Target, a STAS domain-containing protein from Cellulomonas: MTSLSAGDGAGLIRADHAAPHRLVMSGEVDLAVVSTLRRELGVDDDPVRLAQALDGVDEVDMTEVTFADSSALGVIGALVLARQRAGVAPLRVVGAGMPVRSVLEISGMAAFLDLR

Starting antibody Fv, numbered sequentially along each chain: VH: QVQLQQSDAELVKPGASVKISCKASGYTSTDYYMHWVKQKPEQGLEWIGYIDMGNGDTKYNEKFKGKATLTADKSSSTAYMQLNSLTSEDSAVYFCKMVSKAYWGQGTTLTVSS VL: DIVMTQSQKFMSTSLGNRVSVTCKASQNIDQILAWFQQKPGQSPKTLIYSAVLRPSGVPDRFTGSGSGTDFTLTINNVQSEDLAEYFCQQLDSPPFTFGGGTKLEIK

The predicted pose of the binder on its target:
């Protein structure tokens, strides 16, 4: 498992050891957290390369997320785009609370997600 | 399919108020925002505000505070926009839109004429 | 307020060509940008959300690209029904402002 952290307060994006098809986000997921993820995966800011590096992910668990900005939406958007191009089922997003759910709705991202 | 049906065109006098409706059909959830947009010919589009259909919370473009009031009736899945103290500058087509489903209402034309 | 600028008010092209409509934000909005198509006398239709995502029912000849401040809507293989005005809108922070629009003419 790759555990990525941007610092205190302290957002994290990681793969779930028990379910590698799941990507787990927690805390404040911002640019620093996303940049750390890209660095650990050896990818630039190209969403296609990010999605390829996360191949096999069909679910994002946001249960422990307390803040998400446009950078966090960029990770989700990259996965959505790859799945849309492959013609497969929508990406599942689990446990998004009201602050995060509001951002997904207002940005238009929710139209492309299976929100649970 | 989700459809947003807006109320009919209005012709009103300066100083009056009008209430435009937008009814969502084919969608049973109230967990979404309804946005309102003003379009004047040759002047483009302006975002007025949104209302959370579930709890009634609103956000307004500062330019429309005092001019527009957004309300919702959850039981009928209908959003309303009231426009007060009408002037010729309020003559426009007004759209509702549901961002989460990428859908726009058909528009309501308001004409304010002395 | 974030100013959205579409520098070309009018564009003209021929059937089958590729055309690109541009939109520039006055500050970084990452990818939180939408594109709309409005045909004469009709309500707008959403073409793109989040700079690159195409809703169901939108032809795949419409593609979006860009991040930060510079965004492009590309229409490949332009068809006669693409005669319309195209608007961008930022959805990053309120007020959610629109670009001024680009009218596409088909020769």
């Amino acid at each position: 498992m790759t555990s990525l952290s941007a610092g205190d307060g302290a957002g994290l994006i990681r793969a779930d050891h028990a379910a590698p098809h799941r990507l787990v986000m927690s805390g404040e997921v911002d640019l620093a957290v996303v940049s750390t993820l890209r660095r650990e995966l050896g990818v630039d800011d190209d969403p296609v390369r990010l999605a390829q590096a996360l191949d096999g992910v069909d679910e994002v668990d946001m249960t422990e997320v307390t803040f998400a900005d446009s950078s966090a939406l960029g990770v989700i958007g990259a996965l959505v785009l790859a799945r849309q191009r492959a013609g497969v089922a929508p990406l599942r997003v689990v446990g998004a609370g009201m602050p995060v759910r509001s951002v997904l709705e207002i940005s238009g991202m929710a139209a492309f997600l299976d929100l649970r | 399919q989700v459809q947003l049906q807006q109320s009919d065109a209005e012709l009103v006098k300066p100083g009056a108020s009008v209430k435009i409706s937008c009814k969502a059909s084919g969608y049973t959830s109230t967990d979404y925002y309804m946005h309102w947009v003003k379009q004047k010919p040759e002047q483009g589009l302006e975002w007025i505000g949104y209302i959370d259909m579930g709890n009634g919370d609103t956000k307004y473009n500062e330019k429309f505070k005092g001019k527009a009031t957004l309300t919702a009736d959850k039981s009928s899945s209908t959003a309303y926009m009231q426009l007060n103290s009408l002037t010729s500058e309020d003559s426009a087509v007004y759209f509702c839109k549901m961002v989460s489903k990428a859908y726009w209402g058909q528009g309501t034309t308001l004409t304010v004429s002395s | 307020d974030i100013v959205m600028t579409q520098s070309q008010k009018f564009m003209s092209t021929s059937l089958g060509n590729r055309v690109s409509v541009t939109c520039k934000a006055s500050q970084n909005i990452d990818q939180i940008l939408a594109w709309f198509q409005q045909k004469p006398g009709q309500s707008p239709k959403t073409l793109i959300y989040s700079a690159v995502l195409r809703p169901s029912g939108v032809p795949d000849r419409f593609t979006g690209s860009g991040s930060g401040t510079d965004f492009t809507l590309t229409i490949n293989n332009v068809q006669s029904e693409d005669l319309a005005e195209y608007f961008c809108q930022q959805l990053d922070s309120p007020p959610f402002t629109f670009g001024g629009g680009t009218k596409l003419e088909i020769k």

All structures and outcomes here come from computed predictions of the interface, with no affinity ever measured.

## Mutant 1: VH S100H

Problem: VH Ser100 in CDR-H3 hydrogen-bonds to target Glu105. What does histidine do here?

Solution: The mutant ranks lower than the starting design, which remains the incumbent. Histidine only grazes target Ala110 and Ala111, and the missing hydrogen bond probably explains the loss.

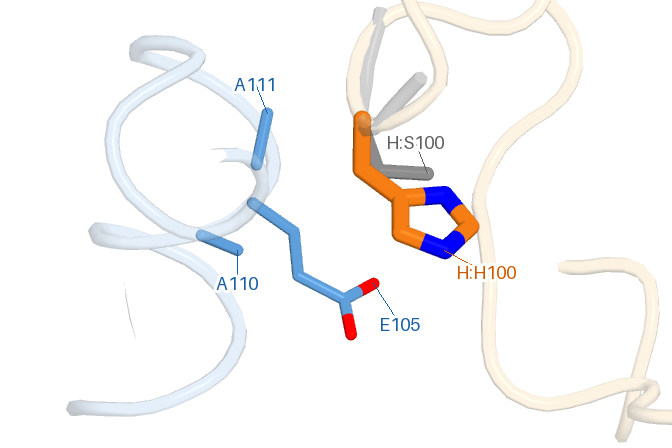
VH S100H, with the old side chain gray, the new one orange, and target Glu105, Ala110 and Ala111 blue. Throughout, dashed lines are the polar contacts of just the one model drawn; the description keeps to bonds found in a majority of the models.

## Mutant 2: VH V99F/S100L

Problem: In CDR-H3, VH Val99 grazes target Glu105, Ile106 and Gly108, while VH Ser100 bonds to that glutamate. How do two larger hydrophobic residues fare?

Solution: The modelled interface deteriorates sharply. No reliable pose emerges; added bulk and the lost hydroxyl may both contribute.

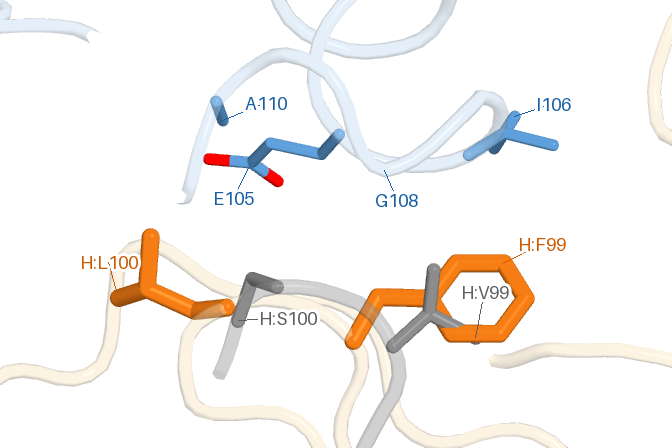
VH V99F/S100L with target Glu105, Ile106, Gly108 and Ala110.

## Mutant 3: VH Y33V

Problem: VH Tyr33 in CDR-H1 hydrogen-bonds to target Ser102 and lies against it, Glu105 and Ile106. What happens with valine?

Solution: The ranking is essentially unchanged, and the incumbent stays. Valine just reaches target Glu105 and Ile106, suggesting that the ring and its hydrogen bond are dispensable.

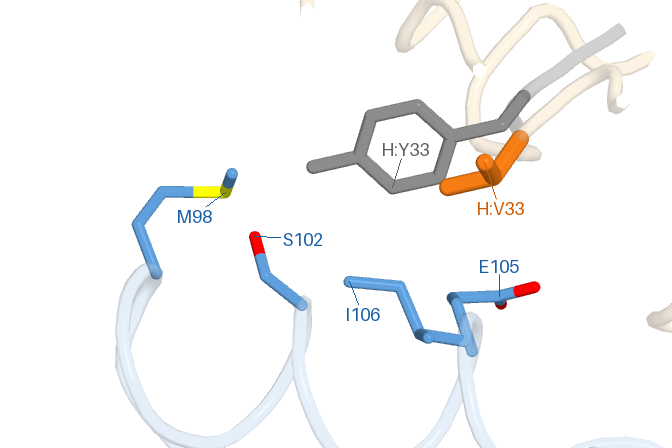
VH Y33V with target Met98, Ser102, Glu105 and Ile106.

## Mutant 4: VL L53R

Problem: VL Leu53 in CDR-L2 nestles against target Val80, Leu81 and Phe112, all in helices. How does arginine compare?

Solution: It brings a large predicted loss. The antibody's placement becomes uncertain, plausibly because this hydrophobic patch cannot compensate for burying a charge.

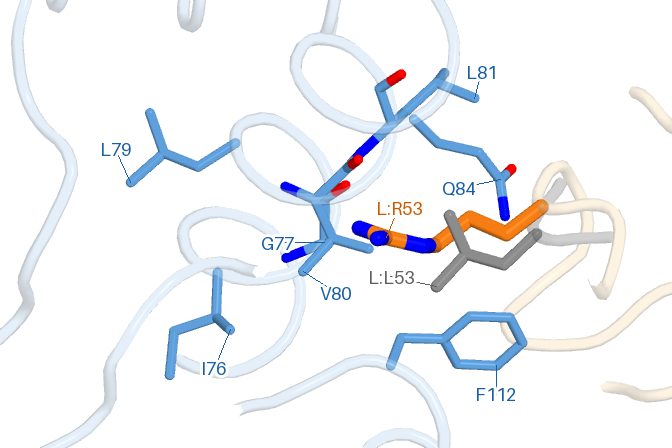
VL L53R, laid onto the incumbent's pose, with target Val80, Leu81 and Phe112.

## Mutant 5: VL L53P

Problem: What if proline replaces VL Leu53 against the same hydrophobic patch?

Solution: This mutant ranks far lower and has no dependable pose. Proline has less reach than leucine and may also distort the loop's backbone.

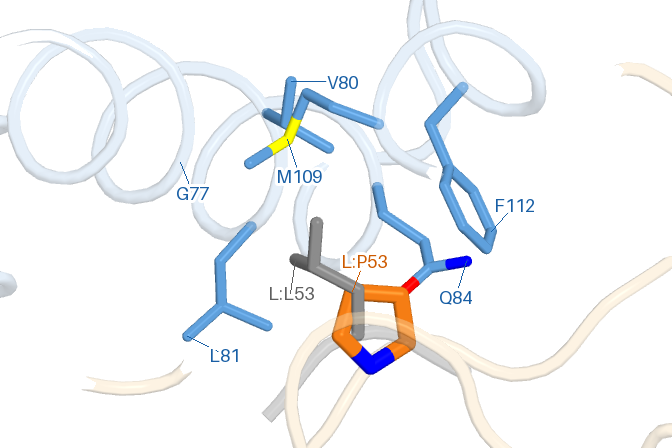
VL L53P with target Val80, Leu81, Met109 and Phe112.

## Mutant 6: VL F96I

Problem: VL Phe96 in CDR-L3 rests on target Ile106. Can isoleucine fill that role?

Solution: The predicted loss is large, and no contacts can be assigned with confidence. Isoleucine is also hydrophobic, so the ring's broad, flat shape probably matters.

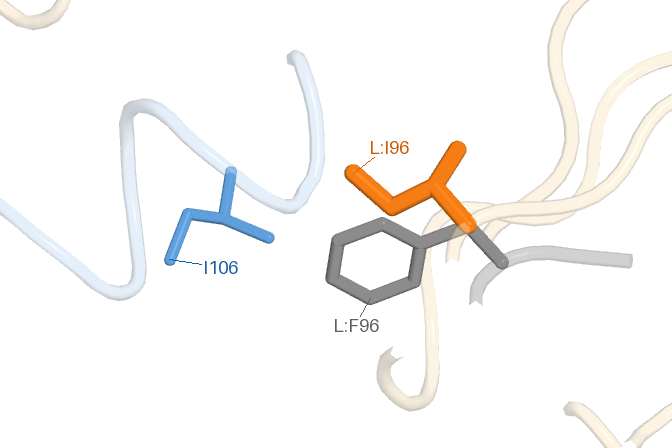
VL F96I with target Ile106.

## Mutant 7: VH V99F

Problem: VH Val99 lightly contacts target Glu105, Ile106 and Gly108. What does phenylalanine do on its own?

Solution: The modelled interface deteriorates. With the pose uncertain, contacts offer no explanation. The drop is milder than for VH V99F/S100L, suggesting that the serine replacement adds its own cost.

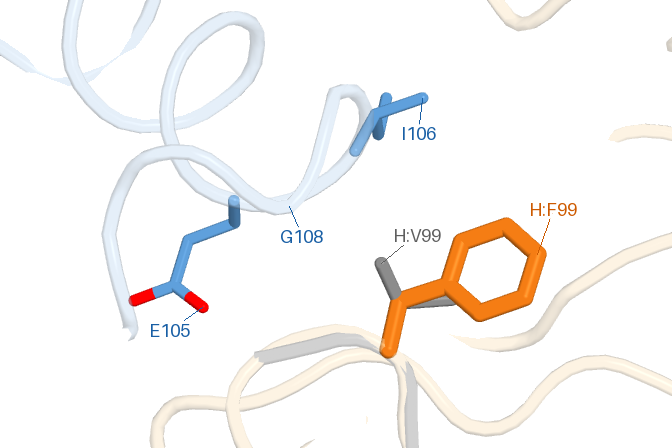
VH V99F with target Glu105, Ile106 and Gly108.

## Mutant 8: VL P55Q/F96Y

Problem: VL Pro55 in CDR-L2 sits against target Phe112, and VL Phe96 against target Ile106. What follows when both become more polar?

Solution: The mutant ranks about level, and neither replacement is kept. Tyrosine preserves the Ile106 contact, consistent with a preference for a ring, while glutamine only brushes target Ala111 and Phe112. A new backbone hydrogen bond between VH Ser100 and target Ala111 may offset the looser packing.

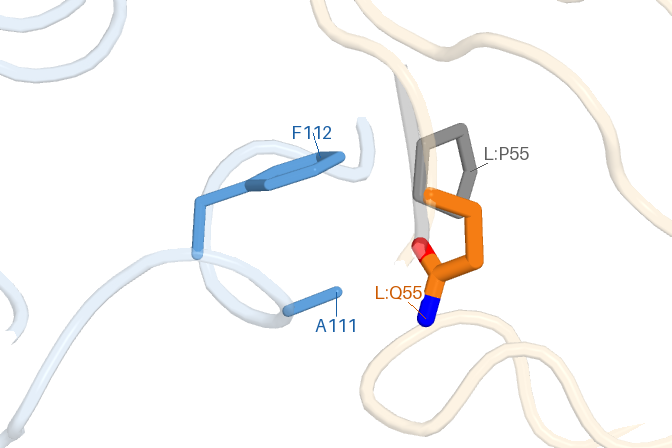
VL P55Q with target Ala111 and Phe112.

## Mutant 9: VH Y32T/VL L53V

Problem: VH Tyr32 in CDR-H1 skims target Glu105, and VL Leu53 covers target Val80, Leu81 and Phe112. What does shrinking both do?

Solution: A large predicted loss follows, with no trustworthy pose. Valine may be too short for the patch, but the two replacements' effects cannot be separated.

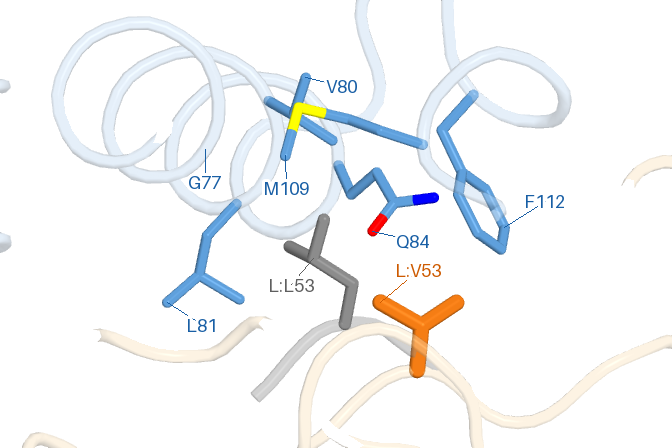
VL L53V with target Val80, Leu81, Met109 and Phe112.

## Mutant 10: VL V52F

Problem: VL Val52 in CDR-L2 leans on target Leu81. How does phenylalanine fare here?

Solution: The modelled interface improves, making this mutant the incumbent. The ring keeps target Leu81 and adds Pro47 and Gly77, probably covering surface that valine cannot reach.

Elsewhere, VH Ser100 gains a backbone hydrogen bond with target Ala111, VL Tyr49 packs against that alanine, and VL Gln31 bonds to the backbone of target Ser70. VH Tyr33 loses its packing with target Ser102.

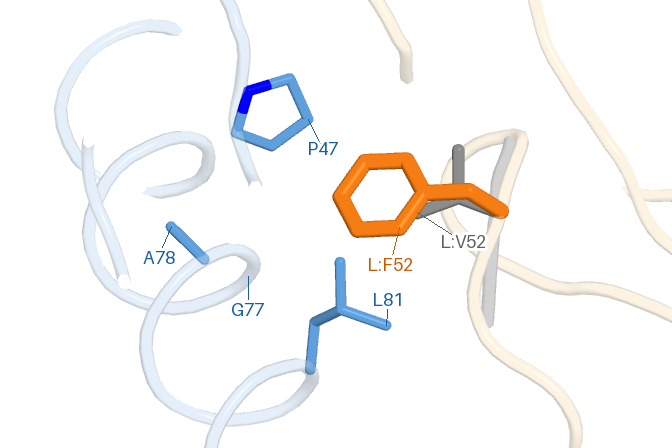
VL V52F with target Pro47, Gly77, Ala78 and Leu81.

## Mutant 11: VH V99W/VL L91V

Problem: VH Val99 grazes target Glu105 through Gly108 and Ala111, while VL Leu91 in CDR-L3 rests on target Ser107. What if the first grows and the second shrinks?

Solution: The pair ranks far below the incumbent. Tryptophan packs against target Ile106 and bonds to its backbone, and valine still meets Ser107. Despite other new contacts, VH Ser100 and VL Tyr49 lose their hold on target Ala111, as does VL Ile32 on target Ser107. The interface may shift unfavorably, through either replacement.

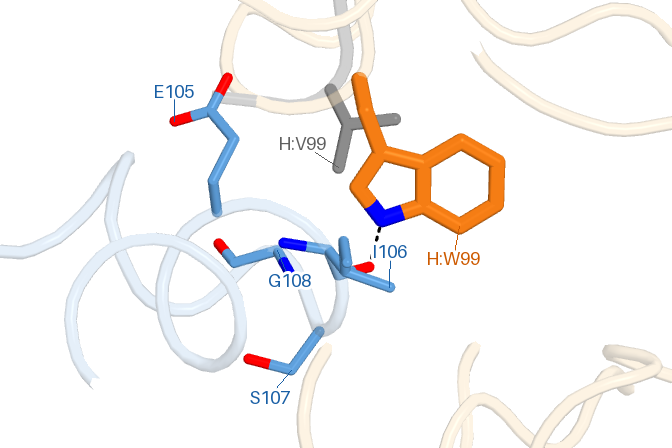
VH V99W with target Glu105, Ile106, Ser107 and Gly108.

## Mutant 12: VL R54D

Problem: VL Arg54 in CDR-L2 hydrogen-bonds through its backbone to target Gln84. Does reversing its charge matter?

Solution: The modelled interface deteriorates greatly. Aspartate merely brushes target Gln84 and Phe112, the bond disappears, and VL Tyr49 no longer packs against target Ala111. The side chain may help position the loop even though the backbone makes the bond.

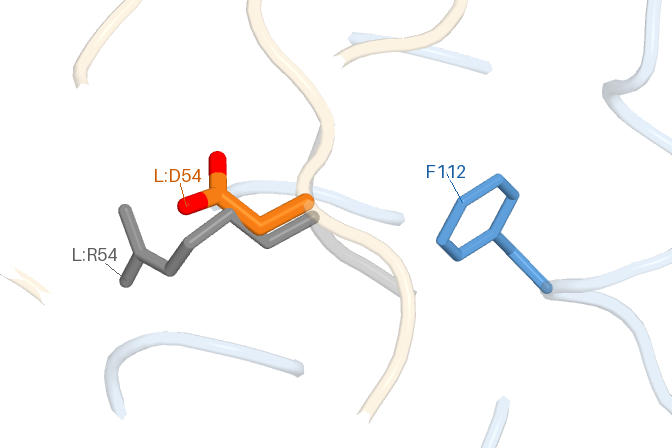
VL R54D with target Phe112.

## Mutant 13: VL F52L

Problem: VL Phe52 spans target Pro47, Gly77 and Leu81. How does leucine compare?

Solution: It ranks lower, so phenylalanine stays. Leucine only skims target Pro47 and Leu81, and the contacts recently gained by VL Gln31 and Tyr49 vanish. Like valine, it seems too small for this surface.

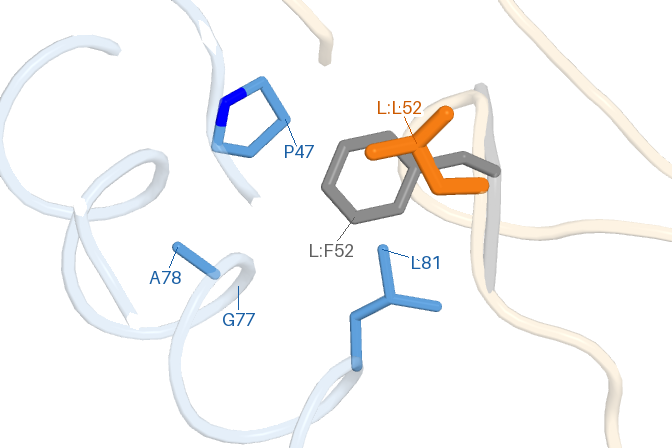
VL F52L with target Pro47, Gly77, Ala78 and Leu81.

## Mutant 14: VL L53F

Problem: VL Leu53 now sits among target Val80, Leu81, Met109 and Phe112. What does an aromatic ring do there?

Solution: The result is a large predicted loss, with the pose unresolved. Given the other replacements here, the site appears to need leucine's shape as well as its hydrophobicity.

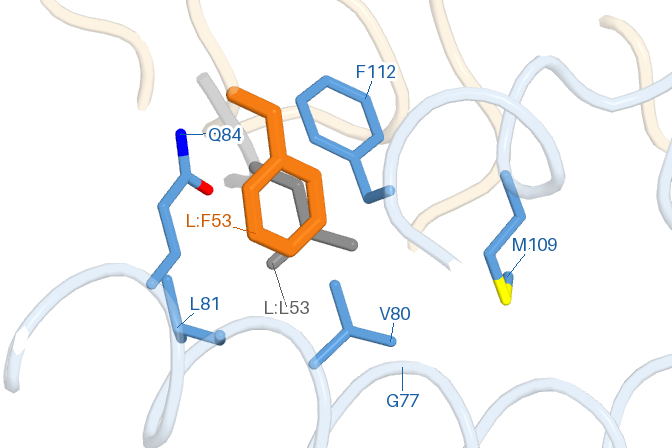
VL L53F with target Val80, Leu81, Met109 and Phe112.

## Mutant 15: VH Y33V/V99N

Problem: VH Tyr33 bonds to target Ser102 and lies against Ile106, while VH Val99 loosely borders target Glu105 through Gly108 and Ala111. How do valine and asparagine fare together?

Solution: They give a predicted gain, and both join the incumbent. Valine packs against target Glu105 and Ile106, and asparagine hydrogen-bonds to the latter's backbone, though VL Ile32 loses its packing with target Ser107. A compact amide plausibly satisfies that backbone without tryptophan's bulk. VH V99N is not tested alone, however, so the credit belongs to the pair.

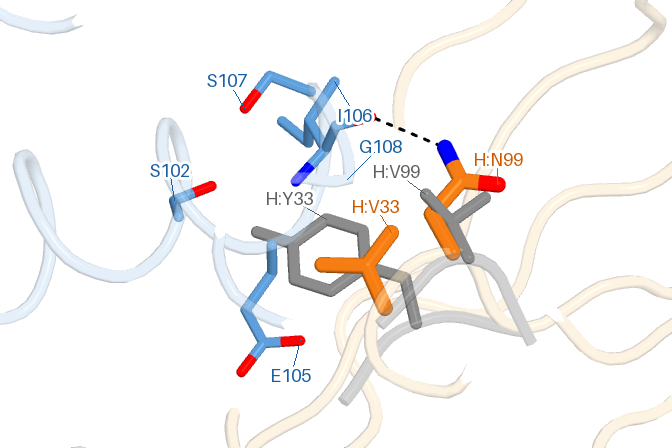
VH Y33V/V99N with target Ser102, Glu105, Ile106 and Ser107.

## Mutant 16: VL P55L

Problem: VL Pro55 lies against target Phe112. What changes with leucine?

Solution: The mutant ranks higher and becomes the incumbent. Leucine meets the same partner, so the contacts do not explain the gain; a closer hydrophobic fit or a freer backbone might.

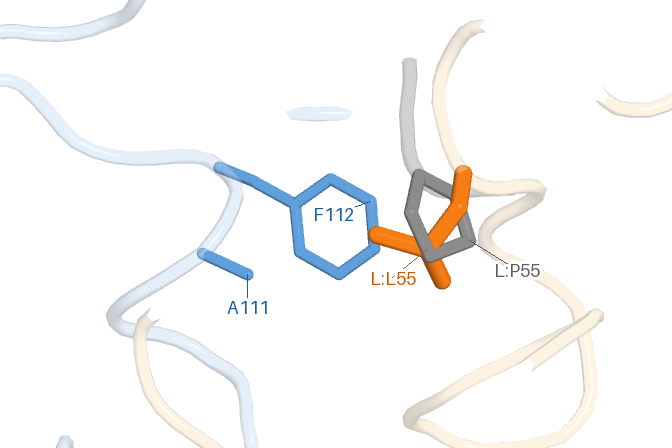
VL P55L with target Ala111 and Phe112.

## What the predictions favor

The best design carries VH Y33V/V99N and VL V52F/P55L. It ranks far above the start, with a confidently modelled interface.

Final sequence: VH: QVQLQQSDAELVKPGASVKISCKASGYTSTDYVMHWVKQKPEQGLEWIGYIDMGNGDTKYNEKFKGKATLTADKSSSTAYMQLNSLTSEDSAVYFCKMNSKAYWGQGTTLTVSS VL: DIVMTQSQKFMSTSLGNRVSVTCKASQNIDQILAWFQQKPGQSPKTLIYSAFLRLSGVPDRFTGSGSGTDFTLTINNVQSEDLAEYFCQQLDSPPFTFGGGTKLEIK

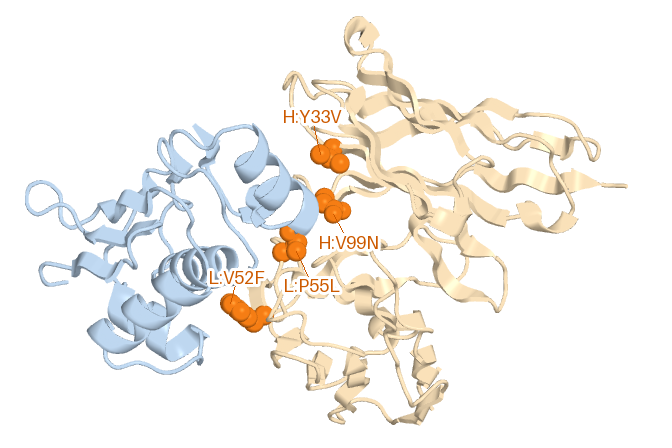
The final complex, with the target pale blue, the binder pale orange and side chains that differ from the start as orange spheres.

The predictions favor a hydrophobic CDR-L2: an aromatic VL Phe52 across target Pro47, Gly77 and Leu81, VL Leu53 among target Val80, Leu81, Met109 and Phe112, and VL Leu55 joining framework VL Tyr49 on target Phe112. Around target Ile106, they favor the rings of VH Tyr50 and VL Phe96, plus a backbone hydrogen bond from VH Asn99, paired with a small VH Val33. VH Ser100 supplies bonds to target Glu105 and Ala111, polar VL Asp30 and Gln31 engage target Ser70, and aliphatic VL Ile32 and Leu91 cover target Leu73 and Ser107, respectively.

They disfavor bulky residues at VH 99 and 100, aspartate in place of VL Arg54, and removing the ring at VL 52 or 96. Every mutant that replaces VL Leu53 shows a large predicted loss.